Editing a minibinder against ribosome-binding factor A

The target is ribosome-binding factor A from Bacillota.

Target sequence: MNIERVNSELQKRITDILRNDINDPRMDSLGIITIMEVQASSDLDNCKVYISVYGGEAKGNDAIKILQSMSNYIRKLLFERMKIRKVPFLTFHLDNTLDYVSKISSLIDETNKNKK

Starting binder sequence: MSLNEKVVELFEEFLEELAIEKDYGLIKRNGKRFMRLTKKLFKEKGYDPDELMEKLNDRMQEALKAVQ

Nothing here is measured; every structure and every outcome is a computed prediction.

1. Q: The edit is leucine in place of Glu13, a residue on the binder's helix 1 that rests against the target's Tyr100. Is this mutant a stronger or a weaker binder than its parent, the starting design? A: Neither; it is predicted to bind about equally, so the parent stays. Leucine meets the same ring, which suggests that this contact needs no charge.

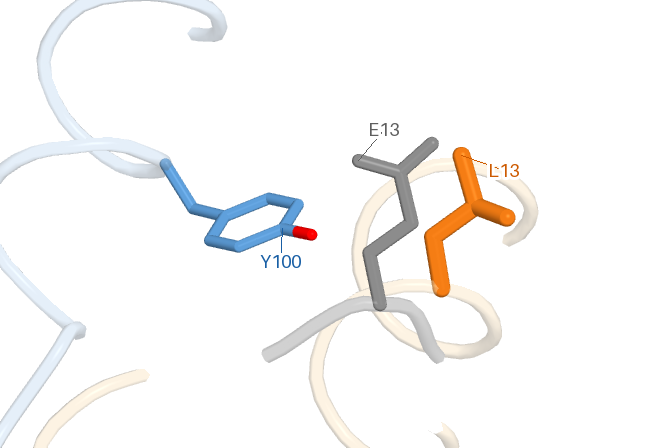
Leucine (orange) in place of Glu13 (gray), with the target's Tyr100 (blue). Each close-up shows one of several predicted models, with close polar atoms joined by dashes; the text goes by what most predictions agree on, which may be fewer bonds.

2. Q: This mutant has lysine in place of Asn30 and phenylalanine in place of Ala63. Asn30, on helix 2, hydrogen-bonds to the backbone of the target's Leu94 and touches its Asp95; Ala63, on helix 3, makes no lasting target contact. Is it true that binding is unaffected? A: No, predicted binding rises, and this becomes the parent. Lys30 touches the target's Tyr50 and forms a salt bridge with Asp95, while the binder's Arg33 loses its own. Phe63 still makes no lasting contact, so lysine is the likelier cause, though neither edit is tested alone.

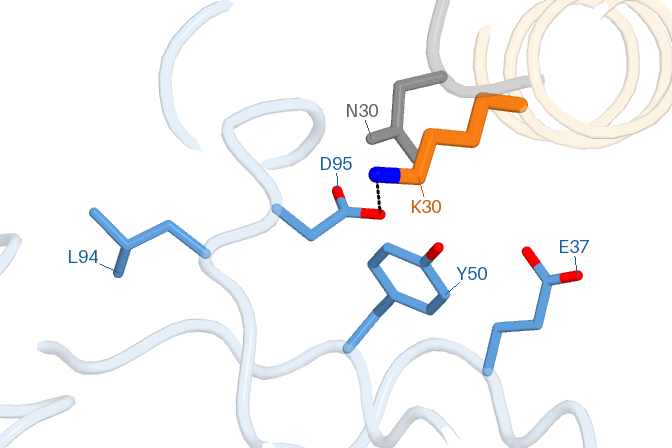
Lysine in place of Asn30, with the target's Glu37, Tyr50, Leu94 and Asp95.

3. Q: The edit is leucine in place of Thr38, which sits on helix 2 against the target's Ile104. Does the mutant lose affinity? A: No, it gains predicted affinity and becomes the parent. Leucine also meets Ile104, and a larger, wholly nonpolar side chain probably suits that hydrophobic partner better. The binder's Leu10 now reaches Ile104 too, although its Lys30 loses the bridge to the target's Asp95.

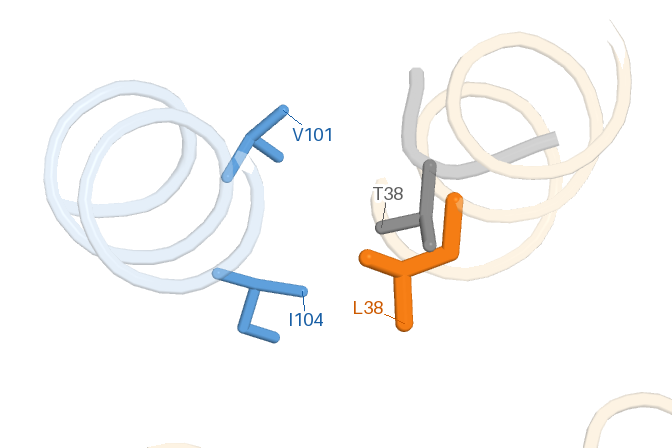
Leucine in place of Thr38, with the target's Val101 and Ile104.

4. Q: The edit is arginine in place of Leu26, a helix 2 residue lying against the target's Tyr50. True or false: this favors binding relative to the parent. A: True, as modelled, and the edit is carried forward. Arginine keeps the Tyr50 contact and adds salt bridges to the target's Glu37 and Asp95. Its long stem seems to do leucine's job while its positive tip complements the two acids.

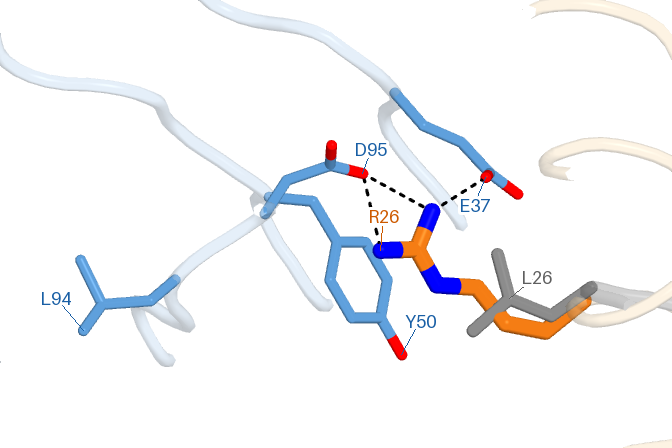
Arginine in place of Leu26, with the target's Glu37, Tyr50, Leu94 and Asp95.

5. Q: On helix 1, the binder's Phe14 touches the target's Thr97 and Tyr100. What does isoleucine in place of Phe14 do to affinity? A: It lowers predicted affinity, so the parent stays. Isoleucine retains Tyr100 but loses Thr97, probably because a shorter, branched side chain cannot cover the surface that the ring does.

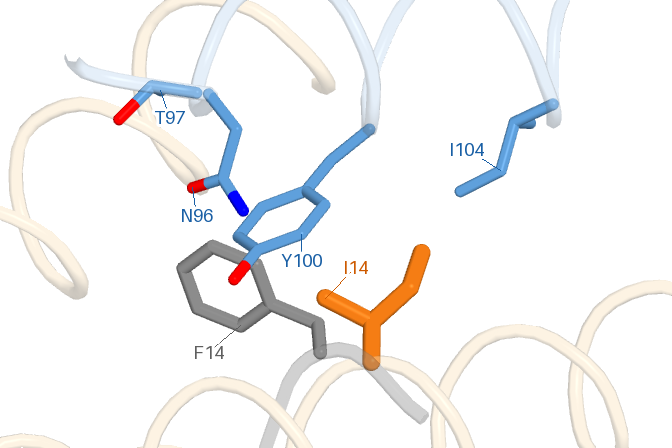
Isoleucine in place of Phe14, with the target's Asn96, Thr97, Tyr100 and Ile104.

6. Q: On helix 2, the binder's Leu41 lies against the target's Ile104 and Ser105. Should glutamine in place of Leu41 be avoided? A: Not necessarily; it is predicted to be neutral, though it is not kept. Glutamine gives up Ile104 and hydrogen-bonds to Ser105, so the polar gain may offset the lost packing.

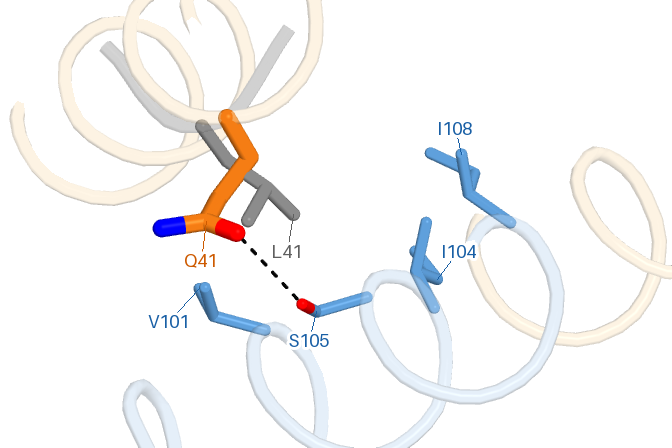
Glutamine in place of Leu41, with the target's Val101, Ile104, Ser105 and Ile108.

7. Q: This mutant has asparagine in place of Leu3 and tyrosine in place of Lys30. Leu3, on helix 1, touches the target's Leu107, Ile108 and Thr111; Lys30 hydrogen-bonds to the target's Asn96. Is it stronger or weaker than the parent? A: Far weaker, by prediction, and it is dropped. Asn3 retains only Thr111, with a hydrogen bond. Tyr30 hydrogen-bonds to the target's Glu37 and Asp95, while the binder's Arg26 loses its bridge to Asp95. Lost hydrophobic contact and lost positive charge may both contribute.

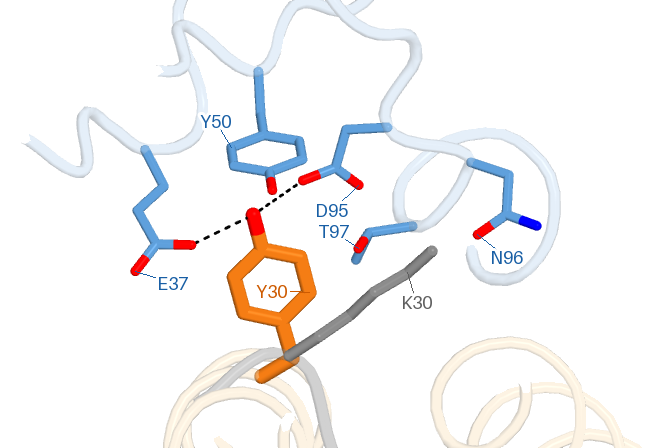
Tyrosine in place of Lys30, with the target's Glu37, Tyr50, Asp95, Asn96 and Thr97.

8. Q: Leucine in place of Glu13 returns on the current parent, where the glutamate still touches the target's Tyr100. Is it true that binding is unaffected? A: Yes, computed binding is essentially unaffected, and the parent stays. Leucine again meets Tyr100, and its greater hydrophobicity seems to add nothing.

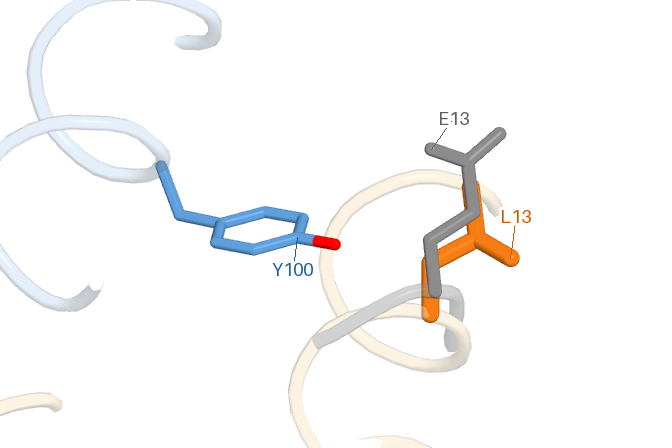
Leucine in place of Glu13, with the target's Tyr100.

9. Q: The edit is threonine in place of Leu3, whose target partners are Leu107, Ile108 and Thr111. Does this mutant lose affinity? A: No, predicted affinity is preserved; the parent stays. Threonine loses Ile108 but still touches Leu107 and hydrogen-bonds to Thr111. Its methyl group may save some packing that asparagine in mutant 7 does not, though the second edit there clouds the comparison.

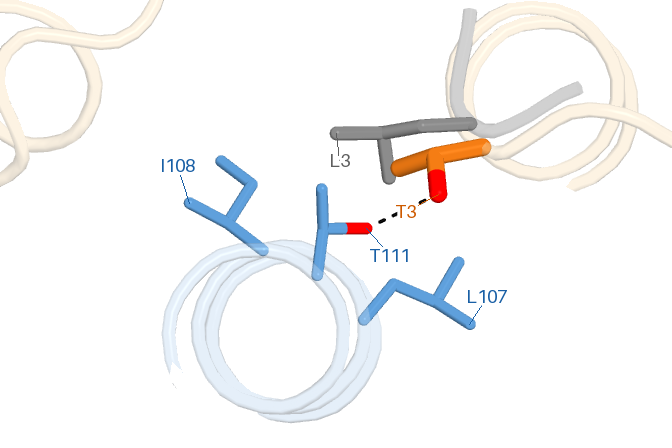
Threonine in place of Leu3, with the target's Leu107, Ile108 and Thr111.

10. Q: On helix 1, the binder's Leu10 contacts the target's Tyr100, Lys103, Ile104 and Leu107. True or false: isoleucine in place of Leu10 favors binding. A: False; modelled binding is about the same, and the edit is not kept. Isoleucine holds all those partners but Leu107, and the binder's Glu13 gains a salt bridge to Lys103. A similar hydrophobic side chain apparently suffices.

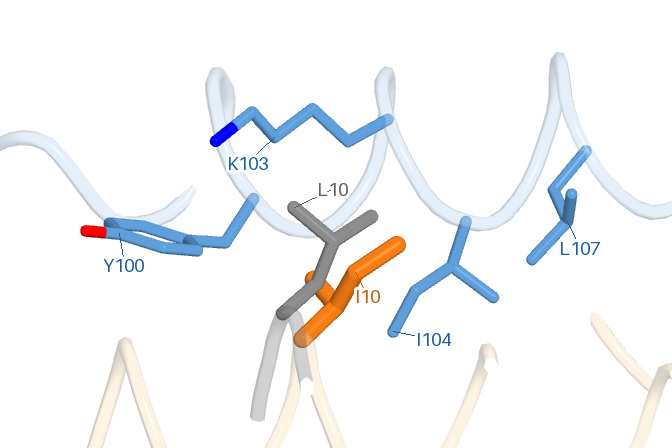
Isoleucine in place of Leu10, with the target's Tyr100, Lys103, Ile104 and Leu107.

11. Q: This mutant has alanine in place of Arg26 and tyrosine in place of Phe42, both on helix 2. Arg26 engages the target's Glu37, Asp95 and Tyr50; Phe42 touches the target's Ile108. What does the pair do to affinity? A: It lowers predicted affinity sharply, and the parent stays. Ala26 has no lasting target contact, whereas Tyr42 still meets Ile108. Losing arginine's salt bridges is the likelier cause, but a cost from the new hydroxyl cannot be excluded.

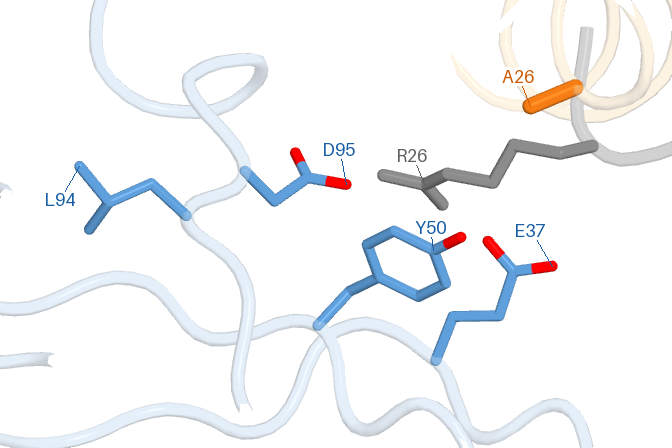
Alanine in place of Arg26, with the target's Glu37, Tyr50, Leu94 and Asp95.

12. Q: This mutant has glutamate in place of Lys30, which hydrogen-bonds to the target's Asn96, and valine in place of Phe42, which rests on the target's Ile108. Should the pair be avoided? A: Yes, predicted binding drops steeply, and neither edit is kept. Glu30 puts negative charge near the target's Glu37 and Asp95, and Val42 only grazes Ile108. Repulsion and lost packing are both plausible, and their shares cannot be separated.

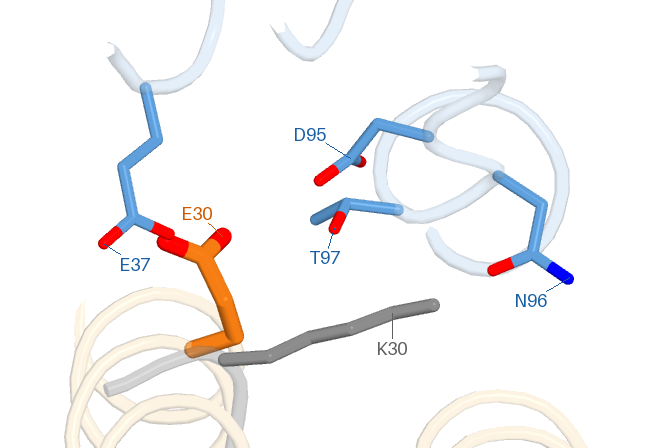
Glutamate in place of Lys30, with the target's Glu37, Asp95, Asn96 and Thr97.

13. Q: This mutant has leucine in place of Arg26 and threonine in place of Lys30. The arginine engages the target's Glu37, Asp95 and Tyr50, and the lysine its Asn96. Is the mutant stronger or weaker than the parent? A: It is predicted to be weaker and is set aside. Leu26 keeps only Tyr50, and Thr30 makes just glancing contact with the target. Removing positive charge beside the acids probably hurts, in agreement with mutant 4, though threonine's own effect is unknown.

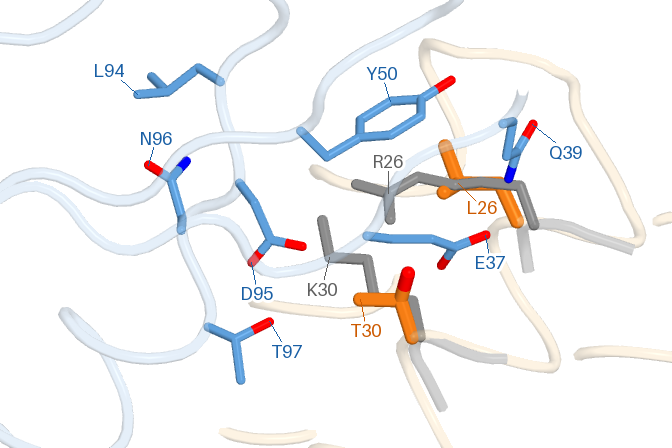
Leucine in place of Arg26 and threonine in place of Lys30, with target residues including Glu37, Tyr50, Asp95 and Asn96.

14. Q: The edit is tryptophan in place of Glu13, the helix 1 neighbor of the target's Tyr100. Is it true that binding is unaffected? A: Yes, predicted binding hardly moves, and the parent stays. Even this large ring finds only Tyr100, suggesting that extra bulk has little to engage here.

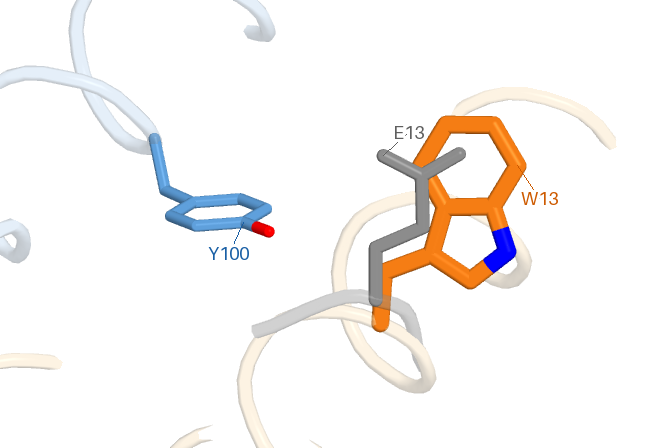
Tryptophan in place of Glu13, with the target's Tyr100.

15. Q: On helix 2, the binder's Lys45 hydrogen-bonds to the target's Ser105, touches its Ile108 and forms a salt bridge with its Asp109. Does arginine in place of Lys45 cost affinity? A: No, computed affinity is preserved; the parent stays. Arginine retains these interactions and adds packing against Asp109, so either long, positive side chain seems to serve.

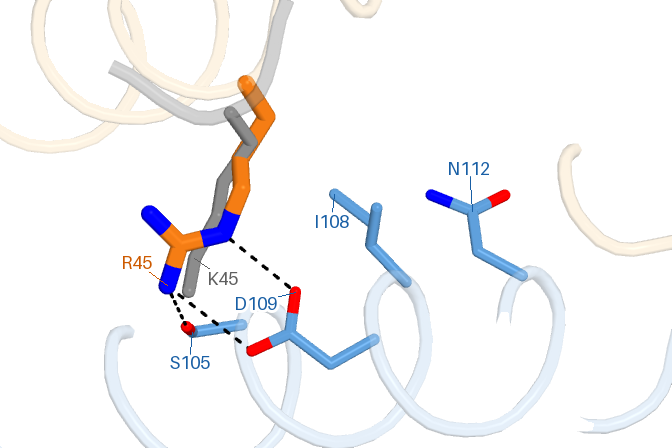
Arginine in place of Lys45, with the target's Ser105, Ile108, Asp109 and Asn112.

16. Q: The edit is arginine in place of Leu41, which touches the target's Ile104 and Ser105. True or false: this favors binding. A: False; binding is expected to stay level, and the edit is not kept. Arginine shifts to the target's Val101, while the binder's Phe42 and Lys45 settle against Ile104 and Ser105 respectively. These neighbors may make up for the missing leucine.

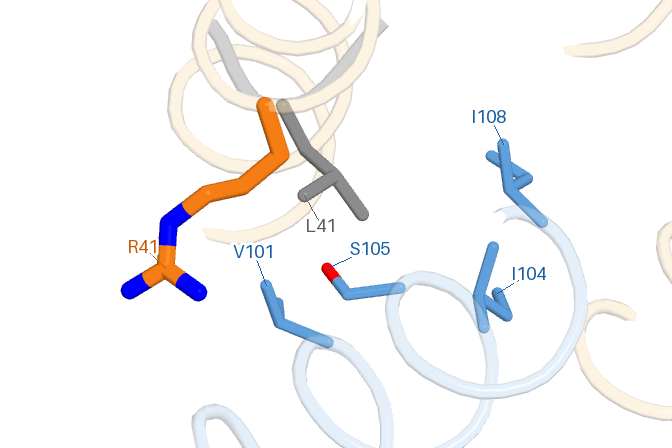
Arginine in place of Leu41, with the target's Val101, Ile104, Ser105 and Ile108.

17. Q: The edit is aspartate in place of Phe14, whose ring lies against the target's Thr97 and Tyr100. What does it do to affinity? A: It lowers modelled affinity, and the parent stays. Aspartate touches Tyr100 and hydrogen-bonds to the target's Asn96 but, like isoleucine, loses Thr97. The new bond apparently cannot replace the ring's broad packing.

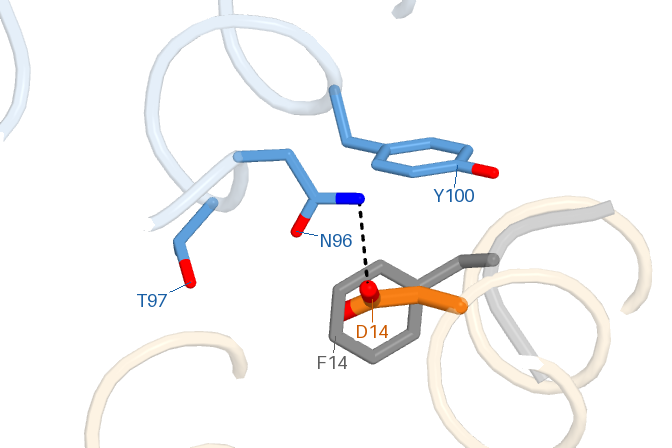
Aspartate in place of Phe14, with the target's Asn96, Thr97 and Tyr100.

The best design is mutant 4, predicted to bind far better than the start, with a confidently modelled interface. It carries arginine in place of Leu26, lysine in place of Asn30, leucine in place of Thr38 and phenylalanine in place of Ala63.

Final binder sequence: MSLNEKVVELFEEFLEELAIEKDYGRIKRKGKRFMRLLKKLFKEKGYDPDELMEKLNDRMQEFLKAVQ

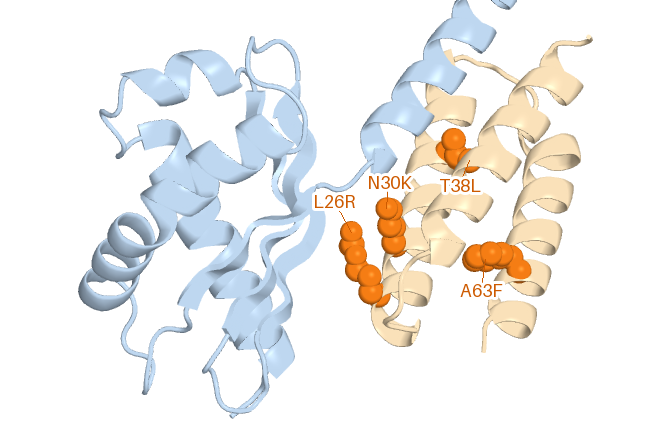
The whole final complex, with the target in pale blue, the binder in pale orange and the side chains that differ from the start as orange spheres.

The predictions favor a binder that covers two surfaces. One is the target's helical face from Thr97 to Ile108, which suits nonpolar side chains. On the binder, that means phenylalanine at 14, leucine rather than threonine at 38, and leucine or isoleucine at 10. Leucine or threonine serves at 3. Phenylalanine is the cautious choice at 42, a position edited only alongside others.

The other surface is the target's acidic pair, Glu37 and Asp95, beside its Tyr50. Here the predictions favor long, positive side chains on helix 2, most clearly arginine at 26 and probably lysine at 30. Farther along that helix, lysine or arginine at 45 pairs with the target's Asp109. Binder positions 13 and 41 accept every replacement tried, without predicted gain.

The predictions argue against isoleucine or aspartate at binder position 14, and against removing or reversing the positive charges at 26 and 30, although the evidence at 30 comes entirely from paired edits.